# Mutating a minibinder against a peptidyl-prolyl isomerase

The target is a peptidyl-prolyl cis-trans isomerase, an enzyme that helps proteins fold by speeding the isomerization of peptide bonds preceding proline.

Target sequence: MRNAQKGDTVLIKFTCSFDDGSEITTTGEKEPLELTIGEGKLIDCFEQSLIGMSEGQQKTIHLRPEQVVGERRPELISELPLHVLPEQDEDLEVGSRVMVKDNNGNDVKATVTRLTDQNVTIDANHPLAGEALTFDVELIEFAYFLCK

Starting binder, 82 residues: MKLILKADKGMYFTIEPVKGKYLIIHFDKDDNELARFLSTPENVEEEFMEVIKNFSPRKRETMLFALEMAMKILEDEYKRNQ

Here is the predicted structure of the unmutated complex.
């Protein structure tokens, strides 16, 4: 029985969820994903967990936050006077995505988490910062090798 | 291929590359199509945010991540469909 190795191309089905069971993304019922293991299209630790799987095998993979995007970084949360934000086409609200400059002048997307008449709190953390993930994966088959 | 981006209350979106763009379709819990749009990689986040603007702030954040993950998965197919 063939076992998946780094560099193998496989067809998989997966569902990505938070630990509370809330689903985020899933493959379509009849549309498995073609993935070359180690190519870096998905989270590295998830791809590494496919190594050793055989055709038809199902696996539940739990990733801690450090295996995903890391913990939330408090230094990426800033309170600013409202007037320092670039002019917006629409009114700001909690949950708005804004573009701001970091200390090096680079554009960074951030989410408004708090808003008053004078101040705004923005959070430039990755949306999944501090989140653990669960993948339910099935290896459907190995991709057919073609010469030429 | 299409990927499914889960929303609340059994609702969801599908995303797939078609004819040099991404096709995004919004479905209710009973699989009825509520809306659809075609977008380029450059514009899709802004257009998707407009569609989900009435979601809770937390859900909008996680839906944007789901969109970004899906586009990364679909990138090679998107390029082939140019």
């Amino acid at each position: 029985m063939r076992n998946a190795q780094k560099g193998d191309t496989v067809l998989i089905k997966f569902t990505c969820s938070f630990d509370d069971g809330s689903e985020i993304t899933t493959t379509g019922e009849k549309e498995p994903l073609e993935l070359t293991i180690g190519e870096g299209k998905l989270i590295d630790c998830f791809e590494q967990s496919l190594i050793g799987m055989s055709e038809g095998q199902q696996k539940t993979i739990h990733l801690r936050p450090e295996q995903v995007v890391g913990e939330r970084r408090p230094e990426l949360i800033s309170e600013l006077p409202l007037h320092v934000l670039p002019e917006q086409d629409e009114d700001l609200e909690v949950g708005s995505r804004v573009m701001v400059k970091d200390n090096n002048g680079n554009d960074v997307k951030a989410t408004v988490t708090r808003l008053t008449d004078q101040n705004v709190t923005i959070d430039a953390n990755h949306p999944l910062a501090g989140e653990a993930l669960t993948f339910d994966v099935e290896l459907i088959e190995f991709a057919y090798f073609l010469c030429k | 291929m299409k990927l499914i981006l889960k929303a609340d209350k059994g609702m969801y979106f599908t995303i797939e590359p078609v004819k040099g763009k991404y096709l995004i379709i919004h479905f209710d819990k009973d699989d009825n199509e509520l809306a659809r749009f075609l977008s380029t990689p450059e514009n899709v986040e802004e257009e998707f945010m407009e569609v989900i603007k009435n979601f809770s702030p937390r859900k909008r954040e996680t839906m944007l991540f789901a969109l970004e993950m899906a586009m990364k998965i679909l990138e090679d197919e998107y390029k082939r469909n140019q």

The site combines an exposed strand edge around target I24, hydrophobic residues such as target F18, L33 and L42, and several acidic side chains. The binder meets it mainly with its first strand and second helix. All structures and binding effects here are computed, not measured. Every mutation is in the binder, and each mutant is made from and compared with the baseline, the best design so far.

## F65G and M69P

In the second helix, F65 packs on target H126 and L128, while M69 grazes target C16 and T25. Would F65G with M69P mature affinity?

No, predicted affinity falls sharply, and the complex cannot be modelled with confidence. Glycine removes an aromatic contact and proline disrupts helices, so either could be responsible.

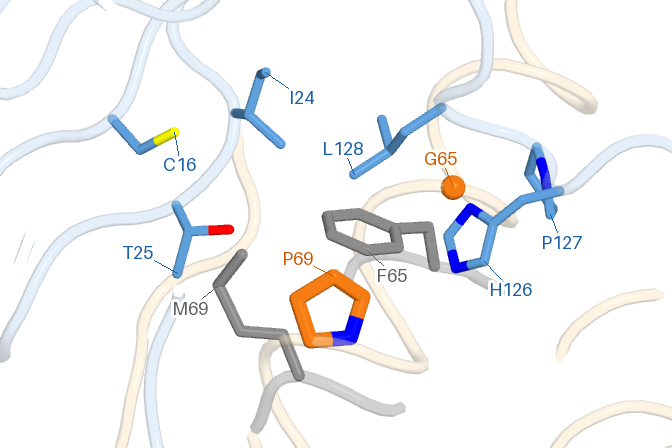
F65G and M69P near target C16, T25, H126 and L128, with old side chains gray, new ones orange and target residues blue. Only one of the repeated predictions is pictured each time, with dashes for its possible hydrogen bonds; the text goes by what most predictions agree on, which may be fewer bonds.

## E50G and A66V

E50, in the first helix, sits near the like-charged target E90; A66, in the second, rests on target I24. Should we worry about E50G with A66V?

Yes, binding is predicted to worsen, and no reliable pose emerges. Both replacements suit helices less well, which may outweigh any relief from repulsion.

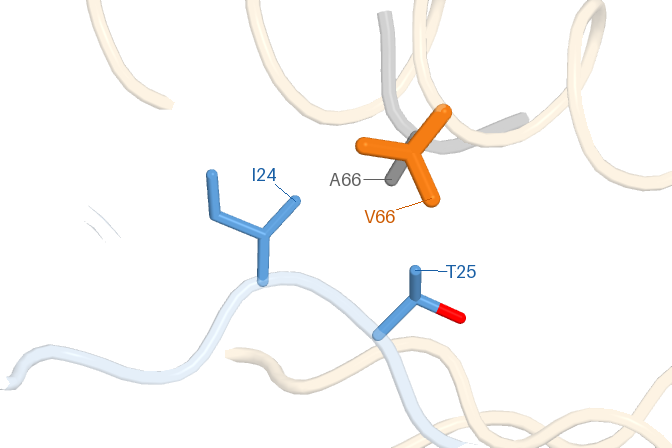
A66V beside target I24 and T25.

## K2R and L5W

K2, near the N-terminus, packs on target E31 and hydrogen-bonds to it through its backbone. L5, in the first strand, brushes target I24 and T25. How does K2R with L5W fare?

It fares worse in the prediction. R2 keeps only the hydrogen bond and W5 packs on target T25, but binder K6 loses its backbone pairing with target I24. The bulky ring may disturb the strand.

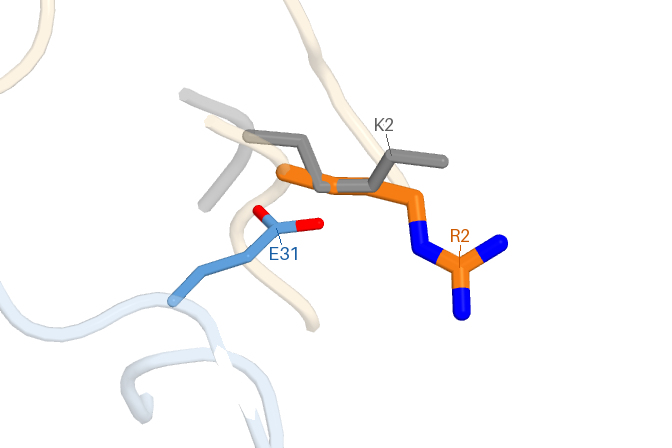
K2R beside target E31.

## L5E and R60M

L5 lightly contacts the target's strand edge, and R60, in the second helix, skims target V94, G95 and S96. Is L5E with R60M an affinity-maturing change?

No, it erodes computed affinity, leaving the binding mode uncertain. Glutamate may be unwelcome beside an acidic surface, though R60M could also contribute.

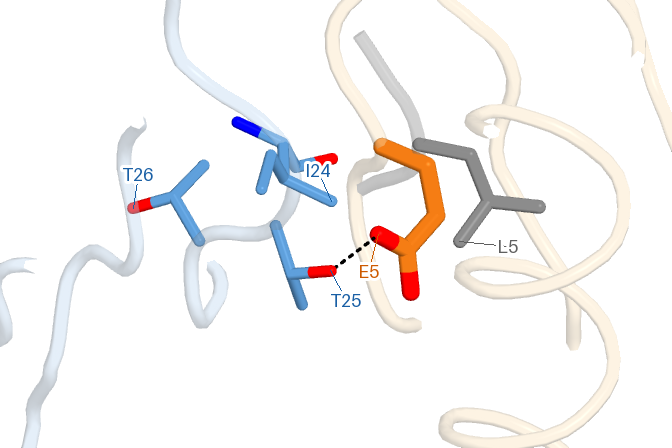
L5E near target I24, T25 and T26.

## E50R and K72R

E50 faces target E90. K72, in the second helix, hydrogen-bonds to the backbone of target G40 and packs on target K41. Might E50R with K72R wreck binding?

No, predicted binding is about the same. R50 forms a salt bridge with target E90, while R72 retains only glancing contact. Gain and loss may cancel.

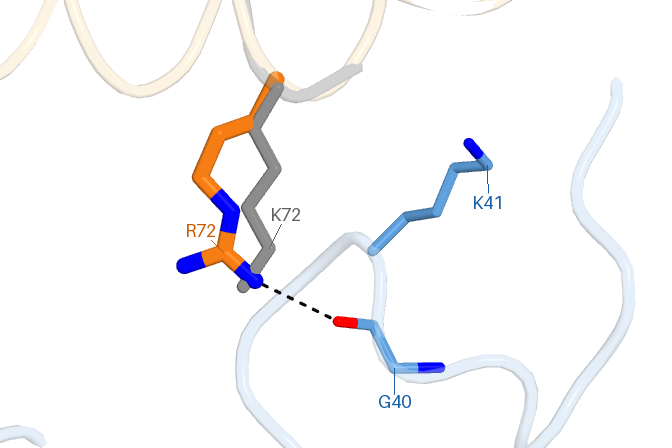
K72R beside target G40 and K41.

## A66V and E68D

A66 lies against target I24, while nearby E68 has no lasting target contact. How does A66V with E68D compare with the baseline?

Its modelled binding is weaker. V66 reaches target I24 and T25, D68 stays unengaged, and binder I73 loses target F14. Both valine mutants have now lost ground, perhaps because branching next to the backbone strains the helix, but neither isolates that mutation.

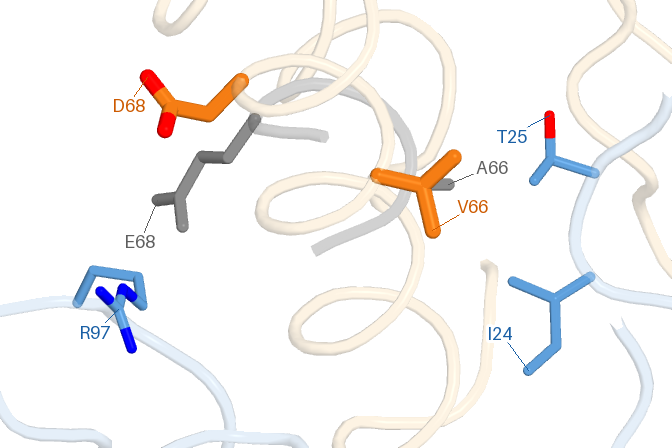
A66V and E68D with target I24, T25 and R97.

## L5F

L5 only just reaches target I24 and T25. Would L5F alone mature affinity?

No, affinity is predicted to drop. The ring adds no real packing, and binder K6 again loses its backbone bond to target I24, although binder E75 gains a salt bridge to target K41. As with tryptophan, aromatic bulk seems to upset strand pairing.

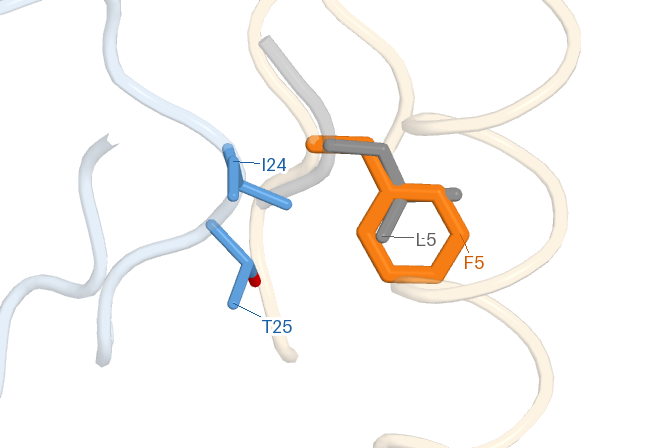
L5F beside target I24 and T25.

## R60D and A66L

R60 sits loosely by target V94 through S96, and A66 touches target I24. Is R60D with A66L cause for concern?

Yes, binding is predicted to worsen greatly, with no trustworthy pose. The charge reversal or the larger side chain could be at fault; this pair cannot separate them.

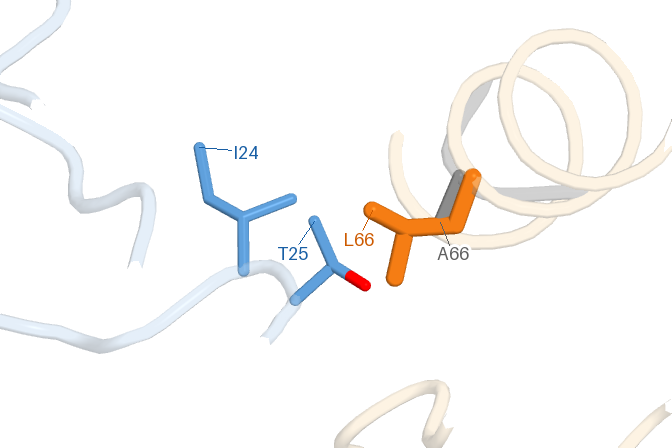
A66L beside target I24 and T25.

## K53R and A66Y

K53, in a loop, makes no steady contact, whereas A66 meets target I24. How does K53R with A66Y fare?

It fares far worse computationally, and its placement is unresolved. Because K53R is conservative, the likelier cause is a rigid tyrosine ring fitting poorly against the target's strand.

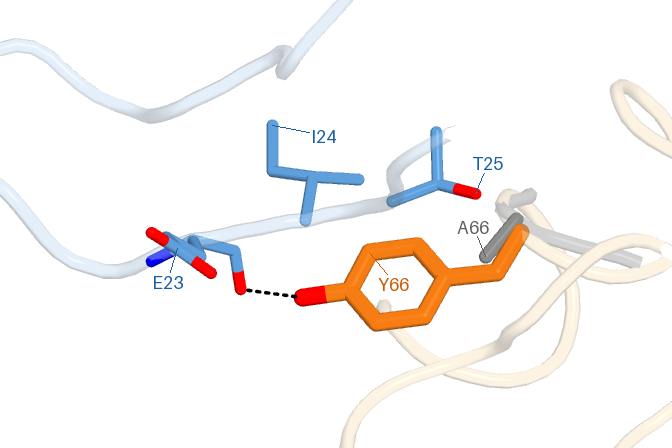
A66Y near target E23, I24 and T25.

## T62K

T62, in the second helix, packs on target F18. Does T62K count as affinity-maturing?

Yes, predicted affinity improves, and this becomes the baseline. K62 keeps target F18, adds packing on target E23, and forms salt bridges with target D20 and E131. Binder F65 trades target H126 for F18, and binder R58 gains a hydrogen bond to the backbone of target P127. Lysine probably suits this spot because its hydrocarbon stem covers the ring while its charged tip reaches the acids.

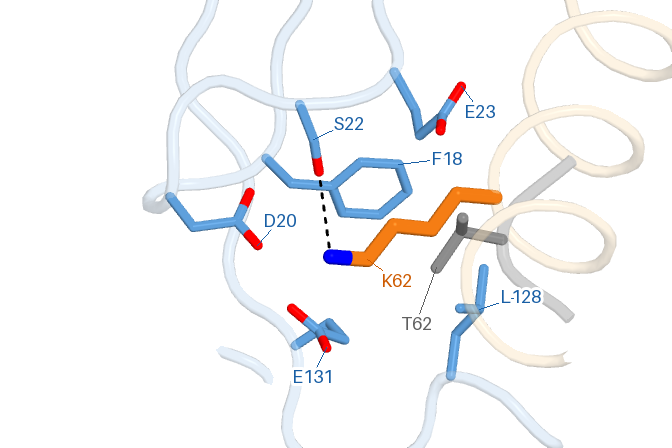
T62K among target F18, D20, E23 and E131.

## K59Q and K72R

K59, in the second helix, packs on target E23, and K72 holds target G40 and K41. Should K59Q with K72R worry us?

Yes, computed binding weakens. Q59 disengages, R72 again loses the hydrogen bond, and binder K62 loses its bridge to target D20. Positive charge at 59 may help hold the helix against the acidic patch, though K72R could share the cost.

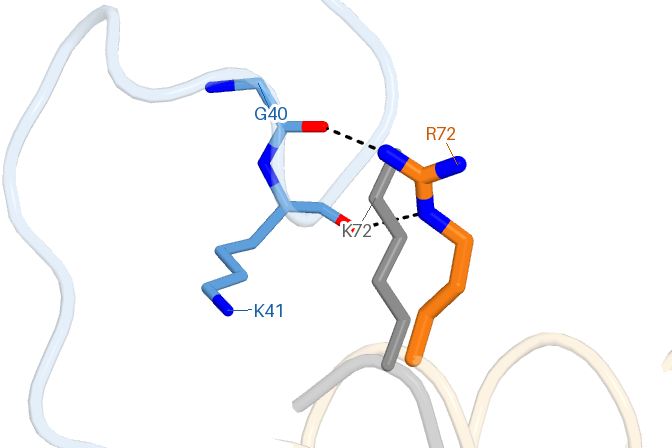
K72R next to target G40 and K41.

## K59L and I73V

K59 contacts target E23, while I73, farther along the helix, nestles against target F14, L33 and L42. How does K59L with I73V compare?

It is predicted to fare worse. L59 makes no stable contact, the shorter V73 misses target F14, and binder K62 again loses target D20. Lost charge and thinner packing are both plausible causes.

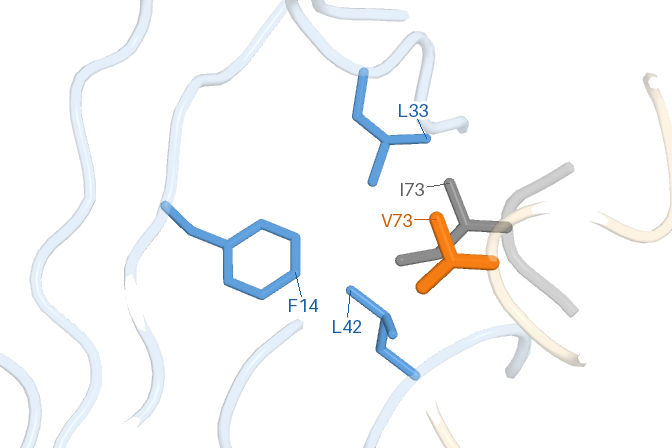
I73V beside target F14, L33 and L42.

## K2M

K2 hydrogen-bonds through its backbone to target E31. Would K2M mature affinity?

No, modelled affinity declines. The hydrogen bond survives, and binder M69 loses packing on target T25. The contacts offer no clear explanation.

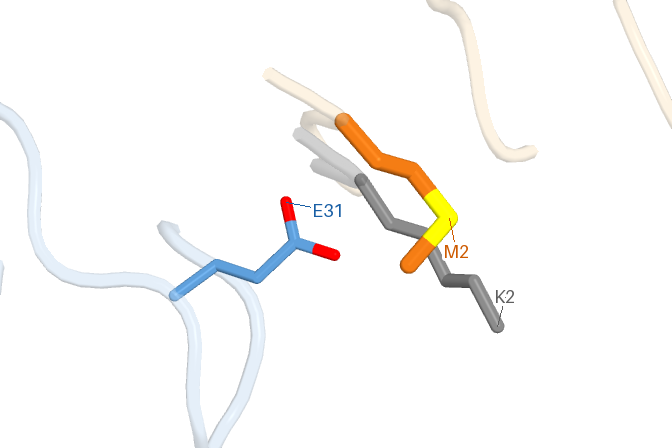
K2M beside target E31.

## D8K

D8, in the first strand, lies close to the like-charged target E23. Could D8K damage binding?

No, the prediction leaves binding about level, and the baseline stays. K8 finds no steady partner, and binder F65 loses target F18. Removing this repulsion apparently gains little.

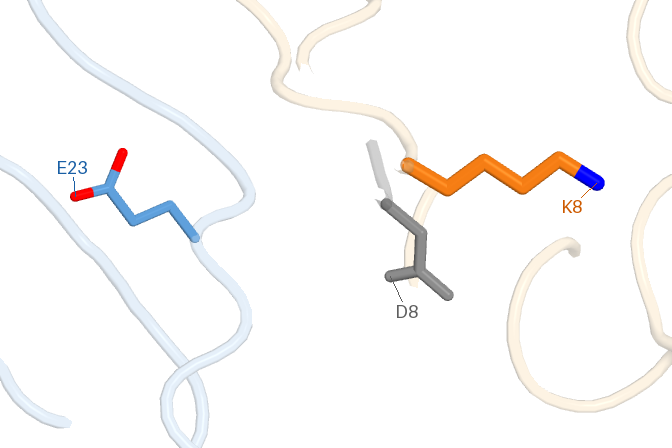
D8K near target E23.

## K62F

K62 packs on target F18 and E23 and pairs with the charges of target D20 and E131. How does K62F fare?

It fares worse in the model. F62 packs on target F18, D20, L128 and E131 but cannot form salt bridges. The pose also shifts, with binder I4 pairing with target T25 instead of T26. Packing alone seems unable to replace lysine's charge.

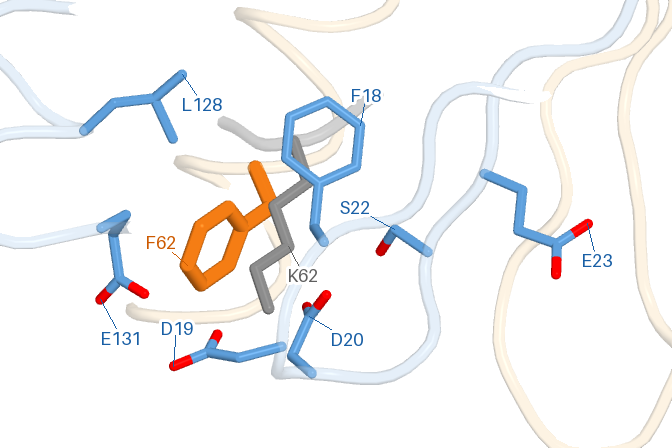
K62F among target F18, D20, L128 and E131.

## A66L and E77Q

In this baseline, A66 makes a backbone hydrogen bond to target T25, and E77, late in the second helix, has no consistent contact. Would A66L with E77Q mature affinity?

Yes, predicted affinity rises greatly, making this the baseline. L66 packs on target F18, S22, E23 and I24. Q77 packs on target L33 and E34 and hydrogen-bonds to the backbone of the latter. The pose shifts, pairing binder I4 with target T25.

Leucine plausibly fills space in this pose, while glutamine removes a negative charge beside an acid. Neither earns sole credit, and since A66L fared badly alongside R60D, its value may depend on the accompanying mutations.

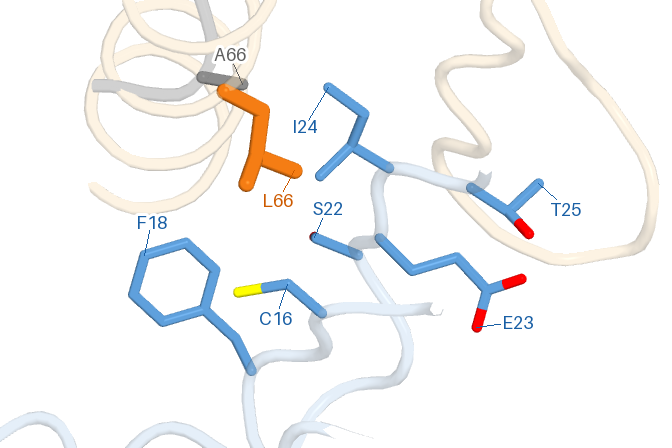
A66L against target F18, S22, E23 and I24.

## M1H

M1, at the N-terminus, packs on target L33. Should we fear for binding with M1H?

No, computed binding is essentially unchanged, so the baseline stays. H1 keeps target L33, adds packing on target E31 and hydrogen-bonds to the backbone of target P32. Contacts from a flexible terminus may simply be worth little.

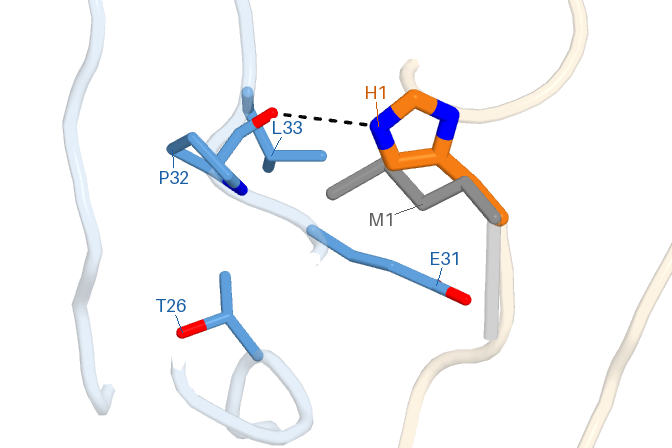
M1H near target E31, P32 and L33.

## What this target wants

The best design carries T62K, A66L and E77Q. It is predicted to bind far better than the start, with a confidently modelled interface.

Final sequence: MKLILKADKGMYFTIEPVKGKYLIIHFDKDDNELARFLSTPENVEEEFMEVIKNFSPRKREKMLFLLEMAMKILEDQYKRNQ

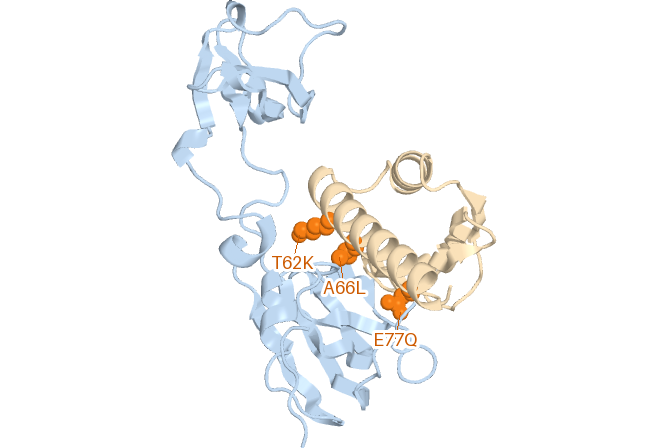
The final complex, with the target pale blue, the binder pale orange and the side chains that differ from the start as orange spheres.

The predictions favor a strand and a helix working together. Binder I4 and K6 pair backbones with target T25 and E23, and leucine is the best residue tried between them. Along the helix, binder F65, L66, M69 and I73 form a hydrophobic stripe over target F14, C16, F18, I24, L33, L42 and L128.

Polar contacts flank that stripe. At one end, binder R58, K59 and K62 offer positive charge to target D20 and E131, with the clearest evidence for lysine at 62. At the other, binder K72 and Q77 hydrogen-bond to the target backbone, D76 pairs with target K41, and R80 with target E34 and E39.

The predictions disfavor phenylalanine at binder positions 5 and 62 and methionine at 2. On the weaker evidence of paired mutations, they also argue against glycine or proline in the stripe, valine or tyrosine at 66, a shorter side chain at 73, and losing the positive charge at 59.